# Reshaping a minibinder against a helix-turn-helix protein

A tryptophan sits in a loop of our target, a helix-turn-helix DNA binding domain protein, at a site it shares with helices and strands. A 66-residue, three-helix minibinder was modelled against this site, and a script made changes to the best design so far, here called the reference. Every structure and binding effect below was computed rather than measured.

Target sequence: MTPRAGDLVKVRDPFDRRRRIVARVDRVVRSQTAANVRDVLVLEGIDGTFGMRDVVEILGEPTHEETPAAFEALRVLWTASARQVAEHLNISISAARRQLKTLEGRGVVTSRRVTGYSDWGRMTTITEYMLTPAYAKAEVLETIPQMIDELGPYEARRAAMQYGITHEEYLTAKESKRWEDR

Starting binder: RSRRRNSLIAHILVEFIREELVENGNPRKARRLLRILEPFARRPRQRSLRRLARDMERFYREYVRR

Here is the predicted structure of the unmutated complex.
């Protein structure tokens, strides 16, 4: 099956072919060079284009019954370490880490290394897990009016940009709150 | 207002505080953002956000001591 706009895809990173990128297809573009006509992908929030050979997998949307409990934990916690997920679910840290790794392999969850605090009170590098931006975008859109109210318009726009929310989408979300408040 | 939206906003603030403090070297802006985060610690049934705000205040204090 050929990727189409709106599909969630896993692609090879062109700068590190062992690395994978998960993103939604923004559009498929016919690219014509002197020697070739090929379809290429433009992915939401990712610079550049990707060839069809770069596509490793077209991902389905996760279902509740097929999804590890850590997914729901992240919908509540938003970002969390494996320890925080384990505490939320009342399971071992090892079990939480395994669930998070499964979700990361499916492209539903991403992780990053950040400077934070361990439970022992020491400033250290920890791994935080969060939903891949493509899965988080709808929730961020719904939250924009509250973000403007609580953070101010500059910080709300800054946050929206991180989740691939266009200027037009942002303005629409902002005005929805105004109509709902009347 | 949903508890998930409050968690979202609080975690966005934490990310911005870290960025301003560590990456941009702007402790005054980081402090202003920390003040916005503080009311989340006082909301009922938000124990995780209380811990988050407390941890970020401690992180700020220890980082600026240098």
């Amino acid at each position: 099956m050929t990727p189409r706009a709106g599909d969630l895809v896993k692609v090879r990173d062109p700068f590190d072919r062992r690395r994978r990128i998960v993103a939604r297809v923004d559009r498929v573009v016919r690219s014509q060079t002197a020697a070739n006509v090929r379809d290429v992908l433009v992915l939401e929030g990712i610079d550049g284009t990707f060839g069809m050979r770069d596509v490793v997998e077209i991902l389905g949307e996760p279902t509740h019954e097929e999804t590890p409990a850590a997914f729901e934990a992240l919908r509540v916690l938003w970002t969390a370490s494996a320890r925080q997920v384990a505490e939320h679910l009342n399971i071992s840290i090892s079990a939480a880490r395994r669930q998070l790794k499964t979700l990361e392999g499916r492209g539903v969850v991403t992780s990053r290394r950040v400077t934070g605090y361990s439970d022992w009170g020491r400033m250290t590098t920890i791994t935080e897990y969060m939903l891949t931006p493509a899965y988080a975008k709808a929730e961020v859109l719904e939250t924009i009016p509250q973000m403007i109210d609580e953070l101010g318009p500059y910080e709300a726009r800054r946050a929206a940009m991180q989740y691939g929310i266009t200027h037009e989408e942002y303005l629409t979300a902002k005005e929805s709150k105004r109509w709902e408040d009347r | 207002r949903s508890r998930r939206r409050n968690s979202l906003i609080a975690h966005i603030l934490v990310e911005f505080i870290r960025e301003e403090l560590v990456e941009n070297g702007n402790p005054r802006k980081a402090r202003r953002l920390l003040r916005i985060l503080e009311p989340f610690a006082r909301r009922p049934r938000q124990r995780s956000l209380r811990r988050l705000a407390r941890d970020m205040e401690r992180f700020y204090r220890e980082y600026v001591r240098r």

Residues belong to the binder unless marked as the target's.

## L13H, E15L and E62I

With L13H, E15L and E62I, the predicted interaction was weakened. L15 gave up a salt bridge to target R112, while H13 set a polar ring against the target's hydrophobic L151. I62 packed more widely but could not hydrogen-bond to target Y117. Any of these could have contributed.

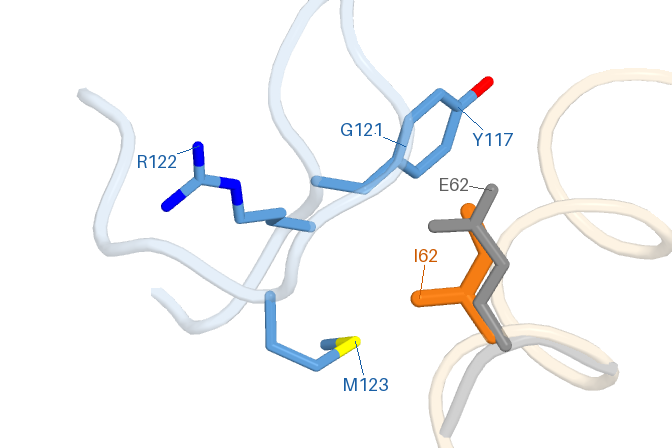
E62I beside target Y117 and M123, with the old binder laid onto the new pose (old side chain gray, new orange, target residues blue). Throughout, dashed lines are the polar contacts of just the one model drawn; a bond that most other predictions lack is treated as absent in the text.

## N6I

Predicted binding held with N6I, and the reference stayed. This helix 1 asparagine had hydrogen-bonded to target Q146, which isoleucine only grazed, suggesting that the bond was dispensable.

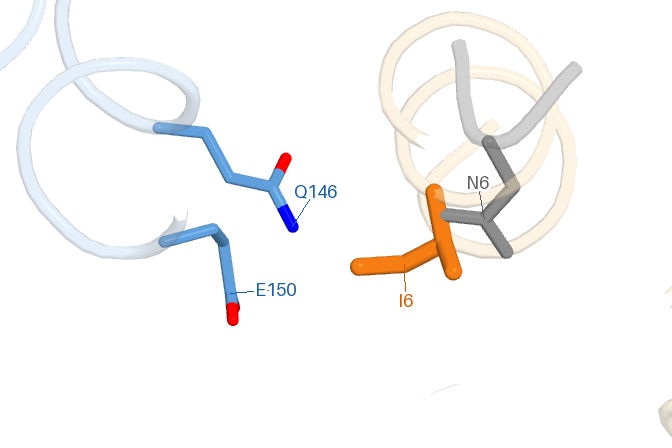
N6I near target Q146 and E150.

## L13D, F16Y and R58E

With L13D, F16Y and R58E, modelled binding was far weaker than in the reference. The original side chains had rested on target L151, A159 and Y117, respectively. Placing aspartate's charge beside a leucine was plausibly costly, but the design could not be positioned reliably, leaving its contacts unknown.

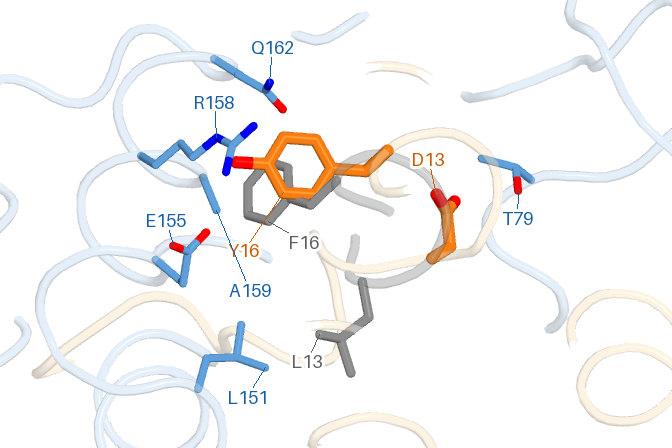
F16Y and L13D laid onto the earlier pose, near target L151, E155, R158 and A159.

## H11F, F16R, K29R and D55R

Combining H11F, F16R, K29R and D55R weakened the computed interaction. F11 lost histidine's hydrogen bond to the backbone of target L77. R16 took over from K29 in pairing with target E155, but left target A159 and brought positive charge near target R158, possibly a poor trade. R55 made little contact.

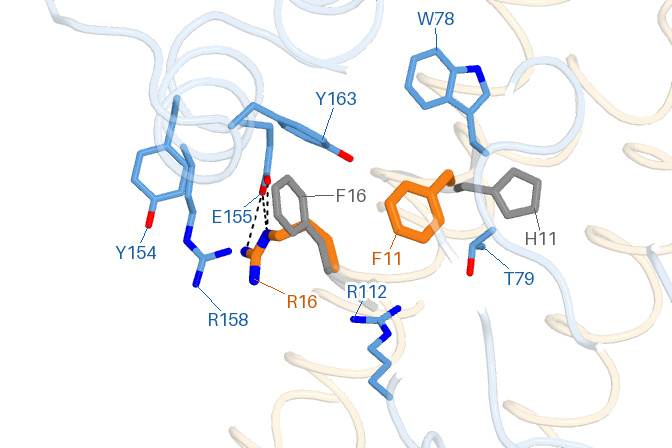
H11F and F16R with target W78, T79, E155 and R158.

## E62M

Binding was predicted to hold with E62M, which was not kept. On helix 3, methionine exchanged the hydrogen bond to target Y117 for packing against target G121, perhaps an even swap.

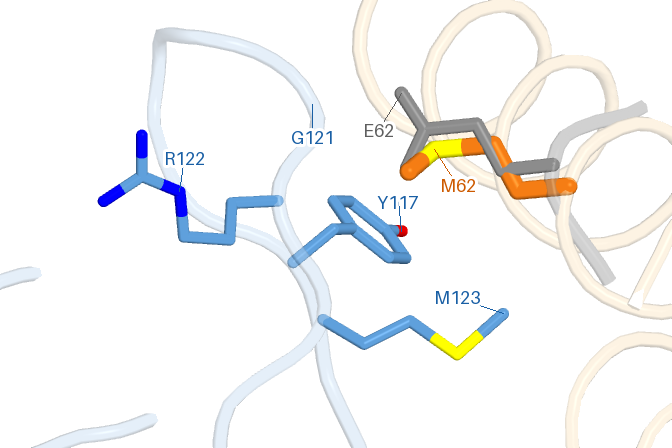
E62M near target Y117 and G121.

## I12A

I12A alone made predicted binding far weaker than in the reference. Isoleucine had reached from the middle of helix 1 to target A159, which alanine scarcely met. Removing that bulk probably left a hydrophobic hollow unfilled.

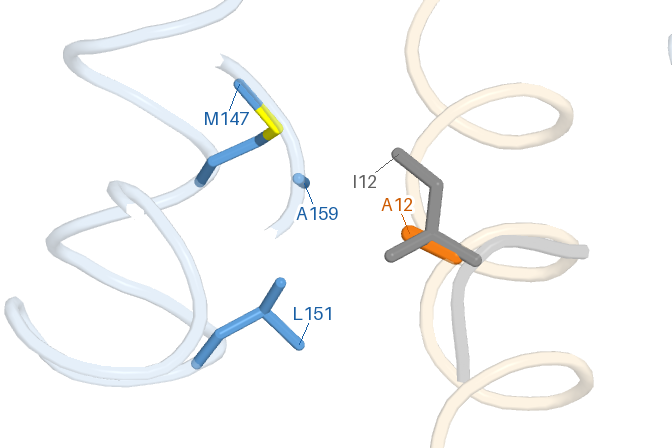
I12A among target M147, L151 and A159.

## E15Q

With E15Q, the modelled interaction was strengthened, and this design became the reference. Glutamate had formed a salt bridge with target R112. Neutral glutamine packed against that arginine and hydrogen-bonded to target Q162, while the binder's E19, a helical turn away, picked up the salt bridge. The binder apparently gained a bond without sacrificing a charge pair.

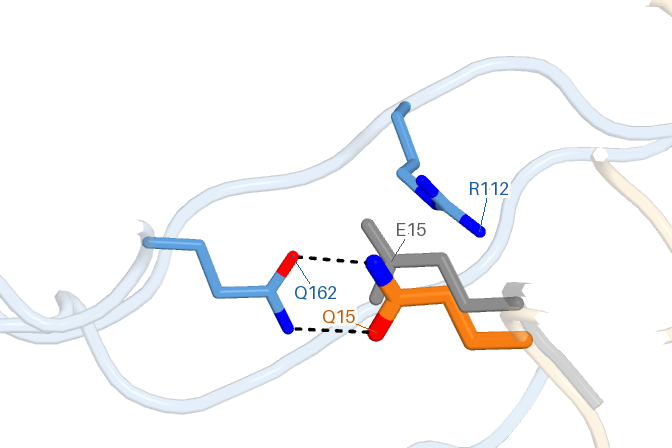
E15Q with target R112 and Q162.

## L8A, S48H and D55Q

Computed binding held with L8A, S48H and D55Q, so the reference stood. A8 kept leucine's contact with target W78 but lost target V140 and T143. H48 found no steady partner, and Q55 only brushed target Y117. Bulk seemed less important at position 8 than at 12.

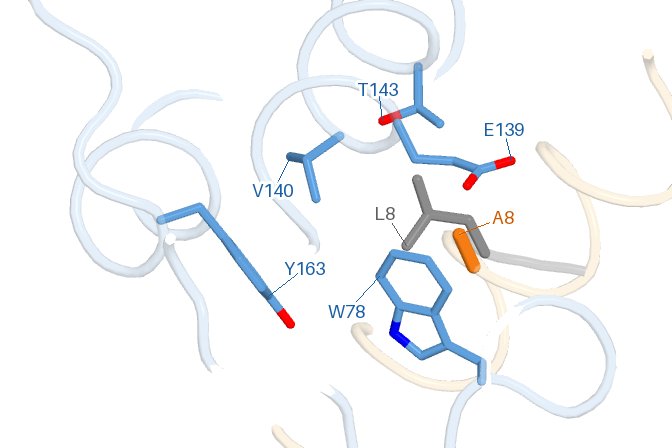
L8A beside target W78, V140 and T143.

## R1A, L8A and E62D

With R1A, L8A and E62D, predicted binding was stronger than in the reference, and all three were carried forward. As position 8 shrank, I12 shifted from target A159 to target W78 and V140. The shorter D62 retained the hydrogen bond to target Y117, and position 1 had no lasting contact either way. L8A had also appeared in a neutral design, so it cannot simply take the credit.

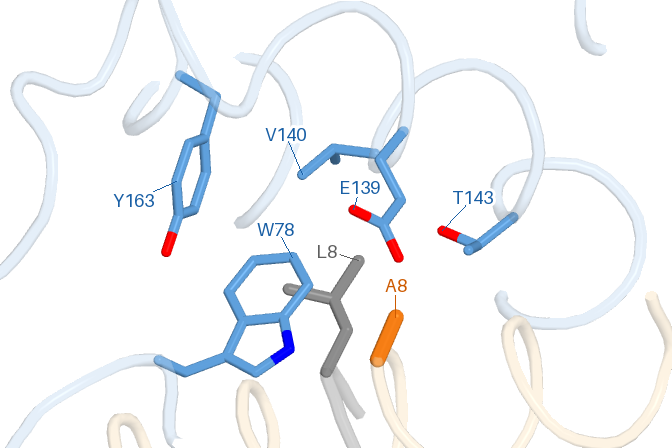
L8A with target W78, V140 and Y163.

## R5Q, L13A and D55Q

The modelled interaction was weakened by R5Q, L13A and D55Q. Q5 replaced hydrogen bonds to target Q146 and W179 with one to the backbone of target E142, and Q55 hardly reached target Y117. A13 largely lost leucine's packing against target L151, a plausible cause, though not an isolated one.

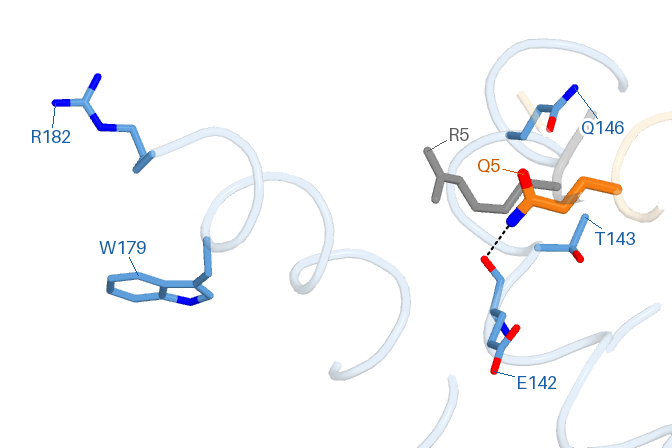
R5Q near target E142, T143, Q146 and W179.

## S48H

Predicted binding held with S48H alone, and the change was left behind. Histidine reached from helix 3 to target L77, where serine had lacked a steady contact, but the added packing brought no clear benefit.

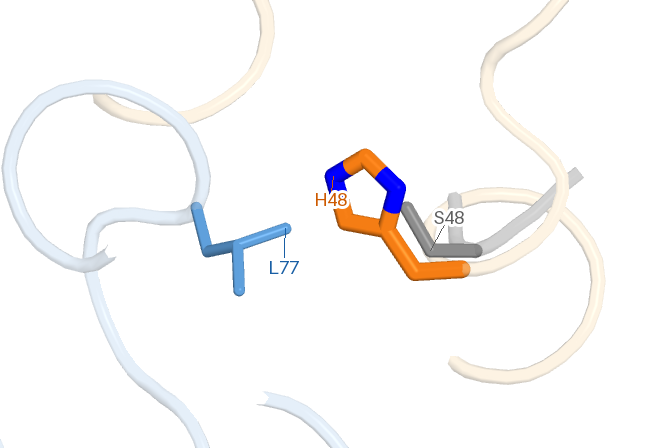
S48H beside target L77, with the old binder laid onto the new pose.

## F16W

With F16W, computed binding was far weaker than in the reference. Phenylalanine had lain across target E155, R158 and A159, whereas tryptophan kept only the first. I9 and I12 also lost packing, suggesting that the larger ring disturbed the seating of helix 1.

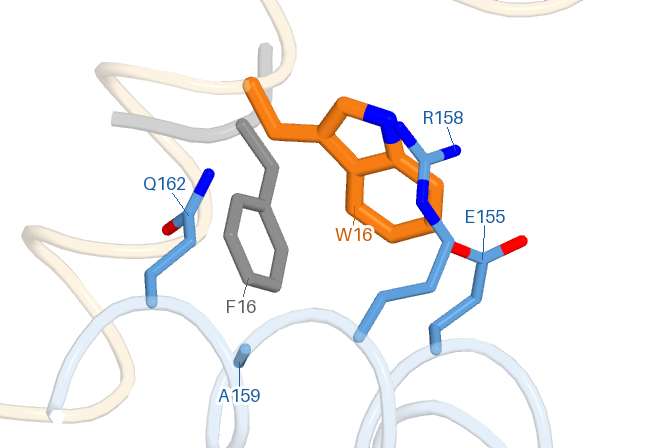
F16W against target E155, R158 and A159.

## R4A, E20G and K29L

Together, R4A, E20G and K29L greatly weakened the predicted interaction. They removed side chains that had formed salt bridges with target E139, R158 and E155, respectively, and glycine may also have loosened helix 1. No trustworthy arrangement of the complex emerged, so this reading rests on the old contacts.

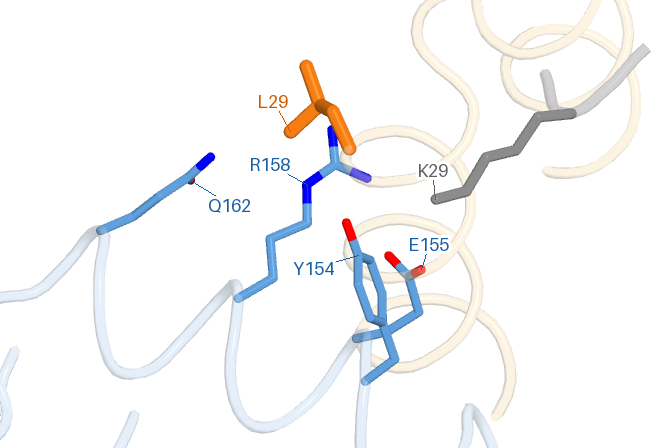
K29L laid onto the earlier pose, near target E155 and R158.

## I9L, Q15E and F59Y

Modelled binding worsened sharply with I9L, Q15E and F59Y. L9 traded target T143 for target E150, while Y59 lost target M123 but gained a backbone hydrogen bond to target Y117. E15 regained its salt bridge to target R112, yet sat near the target's negative E128. Undoing the earlier E15Q gain probably explained part of the drop.

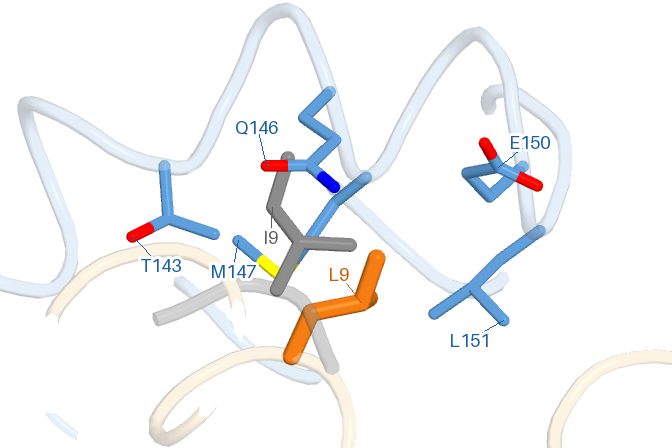
I9L among target T143, M147, E150 and L151.

## R5Q, S7N, I36L and D55Q

With R5Q, S7N, I36L and D55Q, predicted binding was stronger than in the reference, and all four were kept. N7 hydrogen-bonded to the backbone of target V76, which serine had only skimmed in the reference, and Q55 now packed against target Y117. Q5 lost arginine's hydrogen bonds but stayed on target T143, while L36 on helix 2 maintained contact with target L151.

R5Q and D55Q had earlier fared worse alongside L13A, so the difference presumably lay in retaining L13, adding N7 or L36, or some combination.

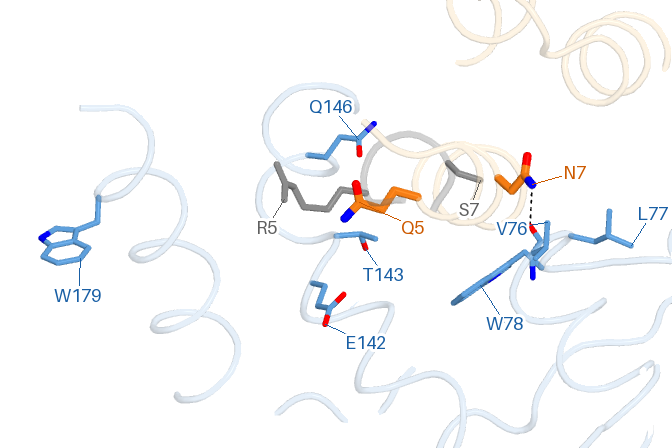
R5Q and S7N with target V76, W78, T143 and Q146.

## R50E

The computed interaction was preserved with R50E, which was not adopted. Neither side chain at this helix 3 position touched the target steadily, probably why reversing the charge mattered little.

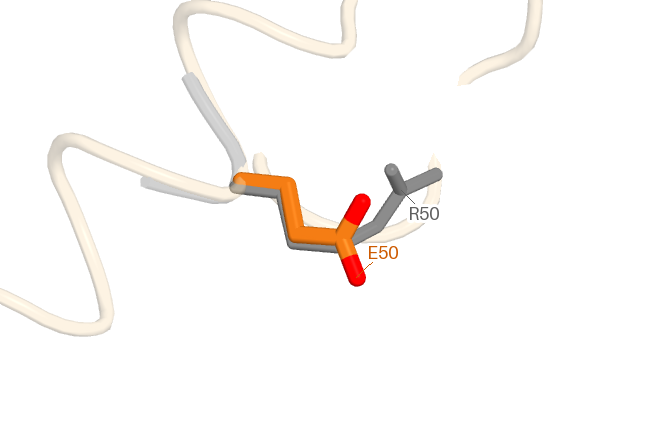
R50E, with no target residue close enough to draw.

## The resulting binder

The best design carried R1A, R5Q, S7N, L8A, E15Q, I36L, D55Q and E62D. It was predicted to bind far better than the start, with a confidently modelled interface.

Final binder: ASRRQNNAIAHILVQFIREELVENGNPRKARRLLRLLEPFARRPRQRSLRRLARQMERFYRDYVRR

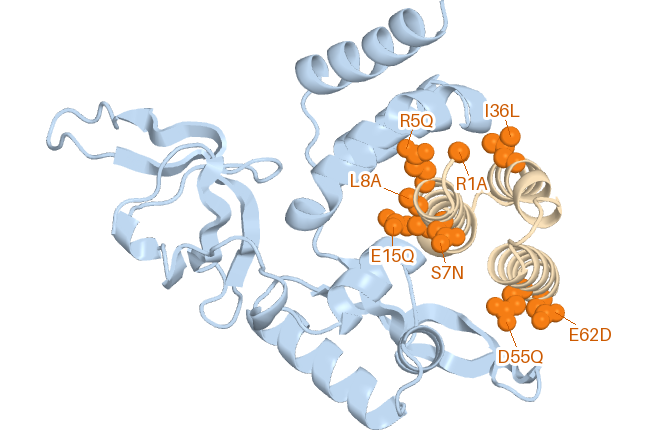
The final complex, with the target pale blue, the binder pale orange and changed side chains as orange spheres.

## What this target wants

The predictions favored a closely fitted hydrophobic face on helix 1: I9 and L13 against target L151, I12 against target Y163, and F16 across target E155, R158 and A159. Single changes gave the clearest warnings, against shrinking I12 to alanine or enlarging F16 to tryptophan. Every design replacing L13 also fared worse, though always with other changes. Alanine sufficed at position 8, beside target W78.

Around that face, the predictions preferred neutral glutamine to glutamate at position 15, the only gain traced to a single change. They also favored keeping the charges of R4, E20 and K29, opposite target E139, R158 and E155, although that evidence came from grouped changes.

On helix 3, Q55, R58, F59 and D62 gathered around target Y117. Like N7 at the target's backbone, Q55 and D62 arrived in improved combinations without proving their individual worth. Positions 6, 48 and 50 tolerated the changes tried but offered no predicted gain.